Engineer: How does a nanobody grip a site that mixes greasy side chains with amides and acids? The target is a SiaC family regulatory phosphoprotein domain-containing protein from Cytophagales.

Target sequence: MNSLYIDKETYTPFIHFNTTNNHFQISGESSSEDSNNFYNPVLTWLDNYLANDRRSIKFDIYISYYNTHSSQVVFQILDKMNSHAMKQHVSVDVNWHVGILDVDMKEDGEDFKEDFTALKFNILETQEA

Starting nanobody: EVQLQASGGGLVQPGGSLRLSCAASGIISSIDLMSWYRQAPGKQREVVATIFSDGSIYYQDSVEGRFTISRDMAKNTVYLQMNSLKPEDTAVYFCNALRITGSTAEYWGQGTQVTVSS

Analyst: It has to cover the nonpolar parts without stranding polar groups away from water. All structures and outcomes here are computed, not measured, and numbering is sequential along each chain rather than by an antibody scheme.

The site combines the target's N-terminus with a helical stretch from N40 to N52. The binder's CDR3 starts against target L4, N40, P41, T44 and W45, its CDR1 meets N48, and its CDR2 reaches M1, N48, A51 and N52. Each variant is compared with the parent sequence, the best design so far.

Engineer: If F52H and Y58H are made in the binder's CDR2, is it stronger or weaker?

Analyst: Weaker, by prediction. In the parent, F52 rests on target M1 and Y58 on target A51 and N52. The variant cannot be placed reliably. Smaller, more polar histidines may cover those surfaces poorly, but the swaps cannot be judged separately.

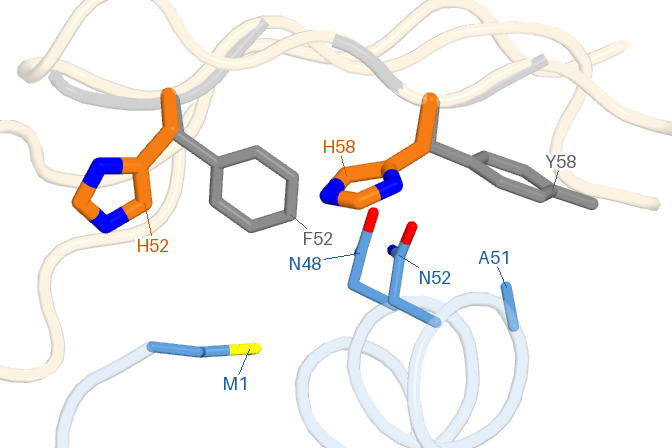
F52H and Y58H laid onto the parent's pose near target M1, A51 and N52, with old side chains gray, new ones orange and target residues blue. Dashes in these pictures mark polar contacts in a single prediction; the text counts only contacts that most of the models share.

Engineer: Suppose T104V is introduced in CDR3. What happens to binding?

Analyst: It is predicted to improve, so this becomes the parent. Threonine touches target P41, while valine also reaches L4 and I6. Trading a hydroxyl for a methyl keeps the shape and probably suits this nonpolar patch.

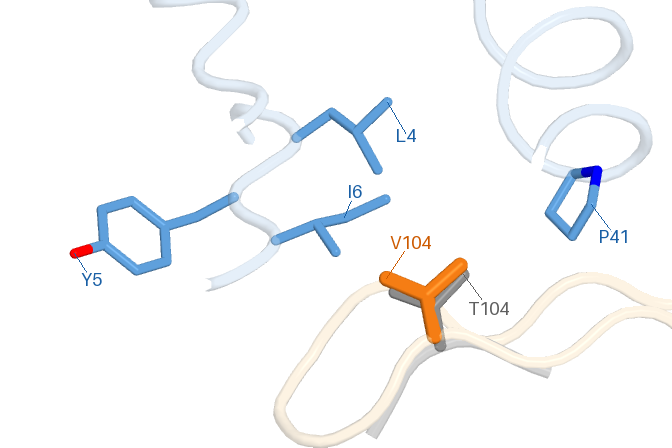
T104V beside target L4, I6 and P41.

Engineer: Is L33A with L98V likely to hurt the interaction?

Analyst: Yes, badly, in the prediction. L33 in CDR1 lies against target N48, and L98 in CDR3 against P41, T44 and W45. With both shortened, no dependable pose emerges, perhaps because one or both leave a gap.

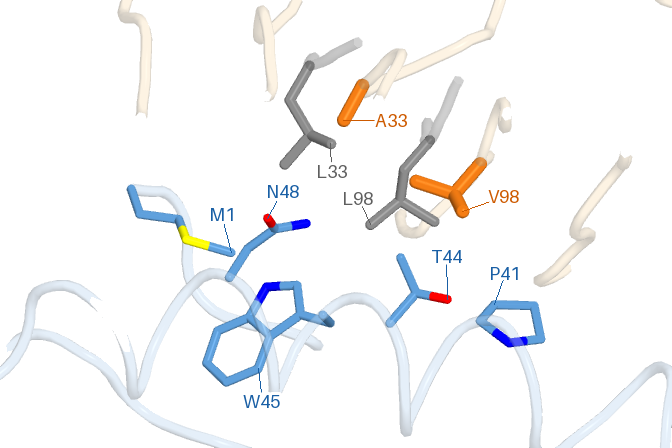
L33A and L98V near target P41, T44, W45 and N48.

Engineer: Would you keep or drop the variant with Y58L and E106N?

Analyst: Keep it as the new parent; predicted binding improves. Leucine in CDR2 holds on to target N52 but gives up A51. Asparagine in CDR3, like the glutamate, touches target P41 and hydrogen-bonds to T44. Shedding bulk or charge may help, but the contacts don't reveal which swap matters.

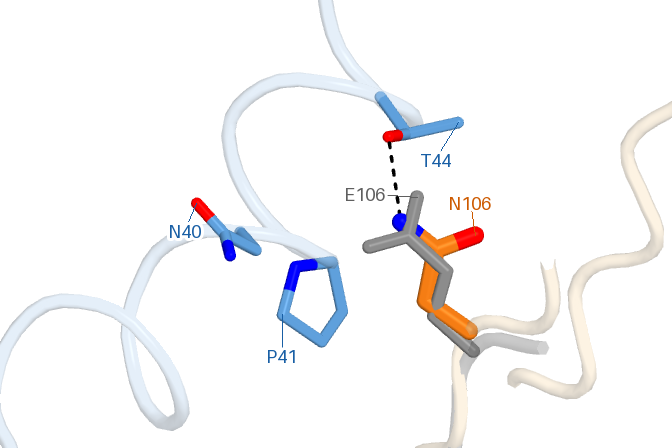
E106N beside target N40, P41 and T44.

Engineer: Does I100N in CDR3 make a better or a worse binder?

Analyst: A better one by prediction, and it is carried forward. Isoleucine leans on target N2, L4 and W45. Asparagine keeps L4 and hydrogen-bonds to the backbone of N2 and S3, suggesting that this stretch offers polar partners a hydrocarbon cannot use. Elsewhere, binder N106 and W108 gain hydrogen bonds to target N40, and binder T50 settles against N48.

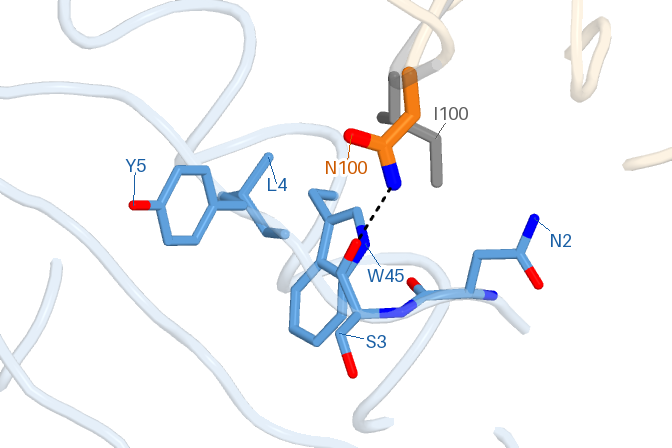
I100N near target N2, S3, L4 and W45.

Engineer: With N106F, is the result stronger or weaker?

Analyst: Much weaker, as modelled. The parent's asparagine hydrogen-bonds to target N40 and T44 and touches P41. Phenylalanine yields no trustworthy pose, so its ring may be too bulky this close to the helix.

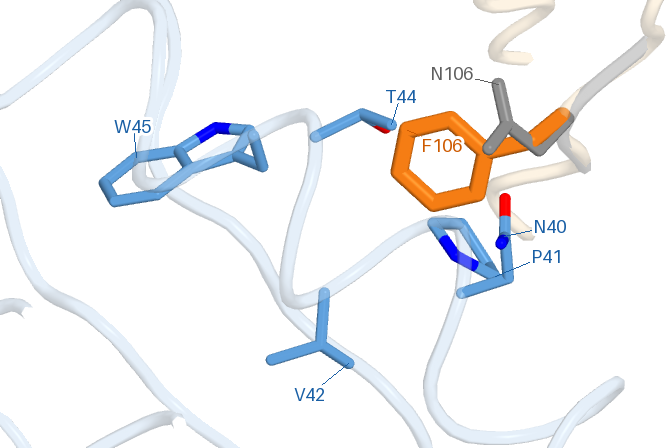
N106F laid onto the parent's pose near target N40, P41 and T44.

Engineer: Suppose L58Y and V104T go in together. What happens?

Analyst: Predicted binding weakens sharply. Tyrosine touches target A51 instead of N52, and threonine keeps L4 but loses I6 and P41. The hydrogen bonds from binder N106 and W108 to target N40 also go. This fits the earlier preference for valine, though either swap could contribute.

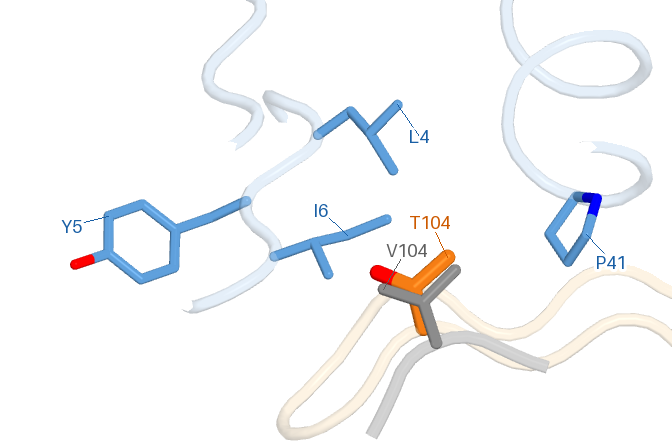
V104T beside target L4, I6 and P41.

Engineer: Are S35Y in CDR1 and T50R in CDR2 likely to hurt?

Analyst: Yes, the predicted loss is large. Binder S35 only grazes target N48, while T50 sits against it and forms a hydrogen bond. The variant has no convincing placement; there may be too little room around N48 for such large replacements.

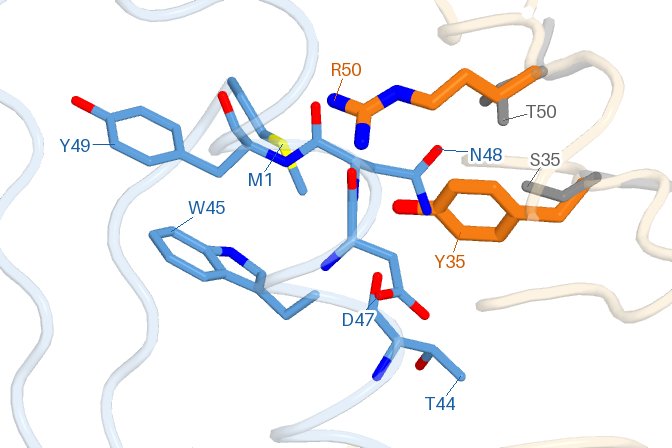
S35Y and T50R laid onto the parent's pose near target D47 and N48.

Engineer: Keep or drop L58N with V104T?

Analyst: Drop it; predicted binding suffers greatly. Asparagine still meets target N52, and threonine touches L4 and P41 but not I6. Binder S35 gains a hydrogen bond to target N48, while N106 and W108 lose theirs to N40. Threonine again misses I6, which makes it a suspect, but L58N is not cleared.

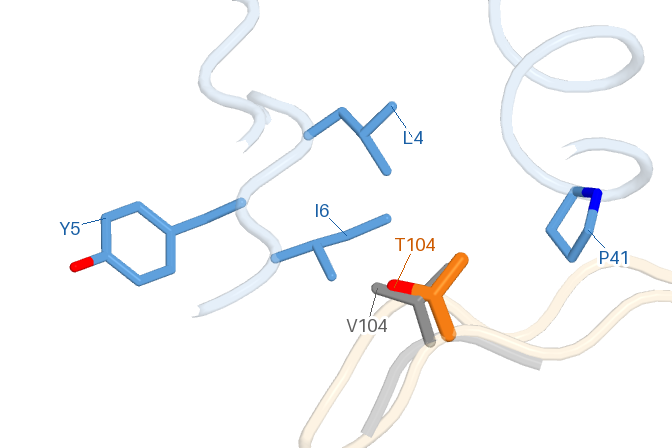
V104T near target L4, I6 and P41.

Engineer: Does S35K alone give a better or a worse binder?

Analyst: A far worse one, by prediction. Serine's light touch on target N48 gives way to a complex that cannot be modelled with confidence. A long, charged lysine probably cannot fit there, so sparse contact need not mean spare room.

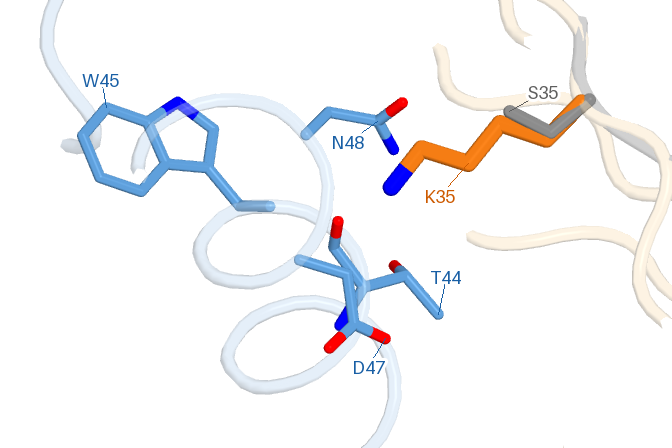
S35K laid onto the parent's pose near target T44, D47 and N48.

Engineer: If N100T is made, is the binder stronger or weaker?

Analyst: Weaker, in the prediction. Threonine merely brushes target N2, S3 and W45, losing asparagine's backbone hydrogen bonds and its contact with L4. Binder N106 and W108 also release target N40. Polarity alone seems insufficient; the amide's reach and geometry probably matter.

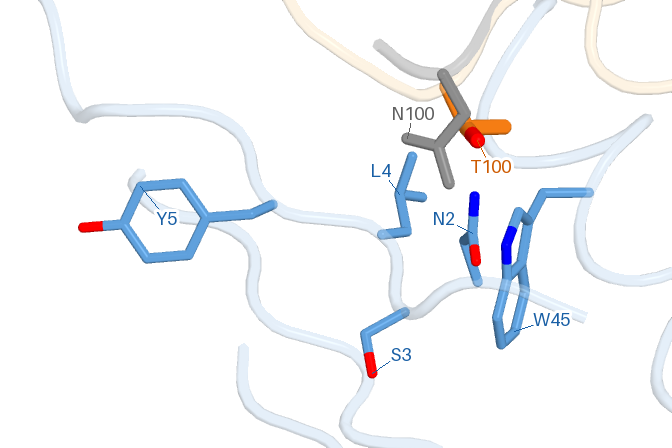
N100T near target N2, S3, L4 and W45.

Engineer: Suppose L98I is introduced. What does binding do?

Analyst: It is expected to weaken greatly. Leucine nestles against target P41 and W45, whereas its isomer produces no reliable pose. Isoleucine branches nearer the backbone, as valine does, so this spot appears to select for shape as well as greasiness.

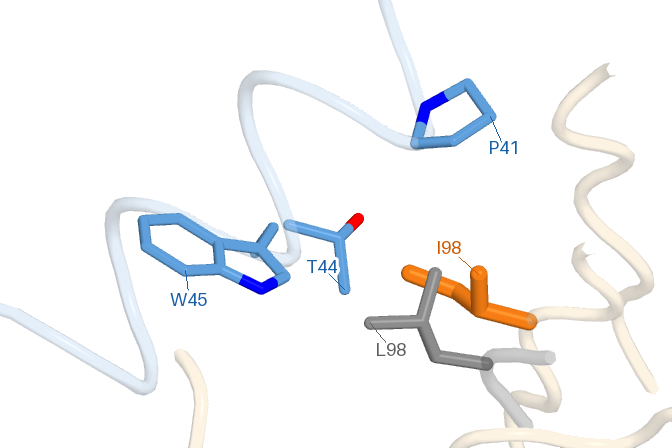
L98I beside target P41, T44 and W45.

Engineer: Is F52Y likely to hurt the interaction?

Analyst: Yes, and heavily, by prediction. Tyrosine keeps phenylalanine's contact with target M1 and even adds a hydrogen bond to the backbone of N48. The contacts don't explain the loss, although taking the hydroxyl out of water may cost more than that bond repays.

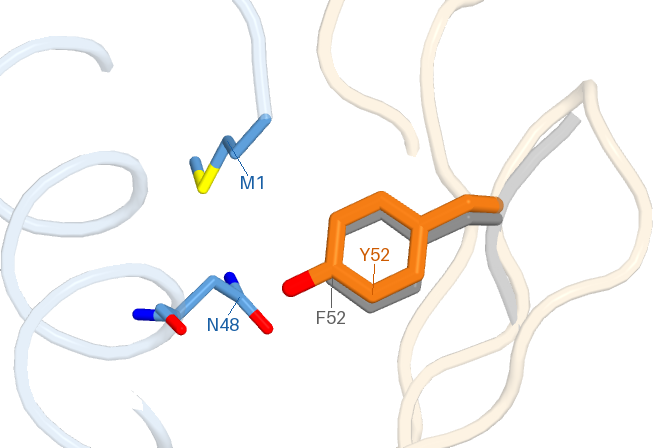
F52Y near target M1 and N48.

Engineer: Would you keep or drop N106S?

Analyst: Keep it as the parent; predicted binding improves. Serine rests against target N40 and P41, without asparagine's hydrogen bonds to N40 and T44. Binder W108 also loses its bond to N40, while S35 gains one to target N48. The contacts give no clear reason, but a smaller side chain may let the binder seat more comfortably.

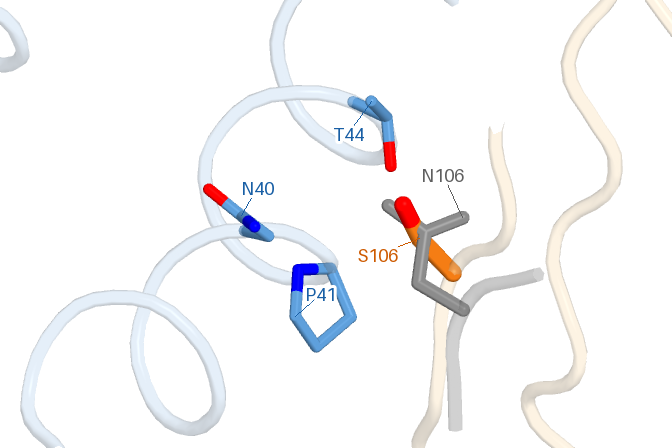
N106S beside target N40, P41 and T44.

Engineer: Do N96D and L98I, both in CDR3, make it better or worse?

Analyst: Far worse, as predicted. In the parent, N96 skims target T44 and L98 contacts P41 and W45; the variant's placement is uncertain. L98I is already damaging alone, so this says little about the aspartate.

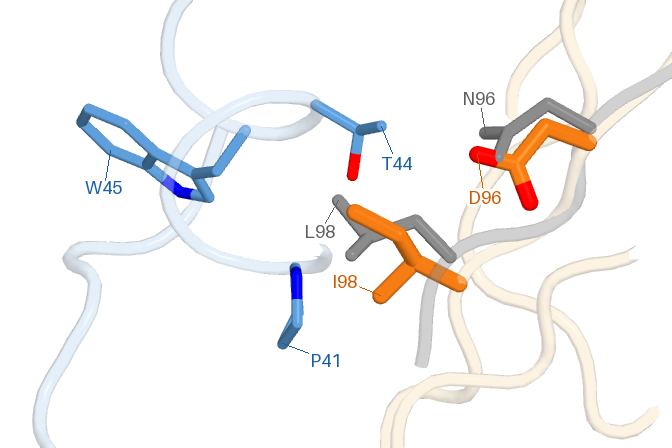
N96D and L98I laid onto the parent's pose near target P41, T44 and W45.

Engineer: And with L33F and N96H, stronger or weaker?

Analyst: Much weaker, by prediction. Rings replace the leucine against target N48 and the asparagine at the edge of T44, and no credible pose results. Crowding is plausible, but neither swap is isolated.

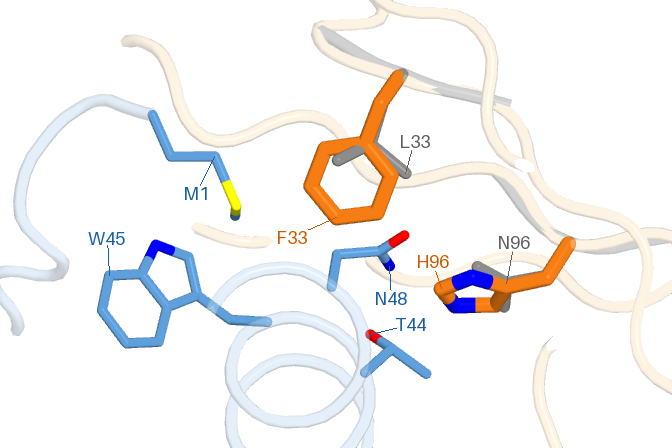
L33F and N96H laid onto the parent's pose near target T44, W45 and N48.

Engineer: Which design comes out best overall?

Analyst: The one carrying Y58L, I100N, T104V and E106S. It is predicted to bind far better than the start, with a confidently modelled interface.

Final sequence: EVQLQASGGGLVQPGGSLRLSCAASGIISSIDLMSWYRQAPGKQREVVATIFSDGSILYQDSVEGRFTISRDMAKNTVYLQMNSLKPEDTAVYFCNALRNTGSVASYWGQGTQVTVSS

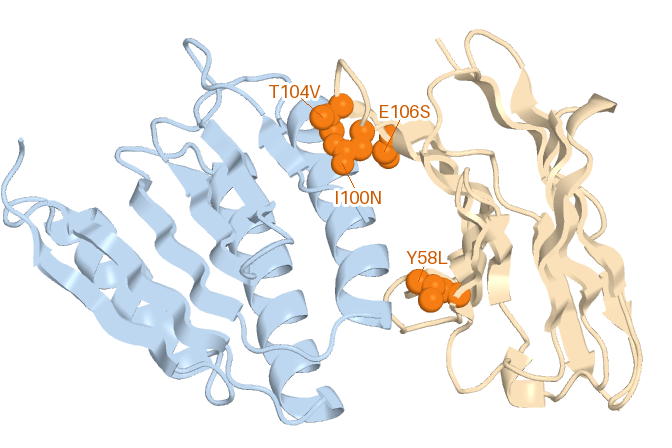
The final complex, with the target pale blue, the binder pale orange and side chains that differ from the start as orange spheres.

Engineer: So what does this target want from a binder?

Analyst: The predictions favor a closely fitted CDR3: leucine at 98 against target P41 and W45, valine at 104 on L4, I6 and P41, an amide at 100 for the backbone of N2 and S3, and a small serine at 106 beside N40.

They also favor keeping binder L33, S35 and T50 around target N48, and F52 on target M1. Binder L58 lies on target N52, though its benefit is never isolated. In the final model the framework adds support, with binder Y37 and V47 at target D47, Q44 at D79 and W108 on T44.

They argue against long side chains at binder position 35, a ring at 106, branching near the backbone at 98, threonine at 100 or 104, and tyrosine at 52. Shape and well-placed polar groups appear to matter more here than simply adding hydrogen bonds.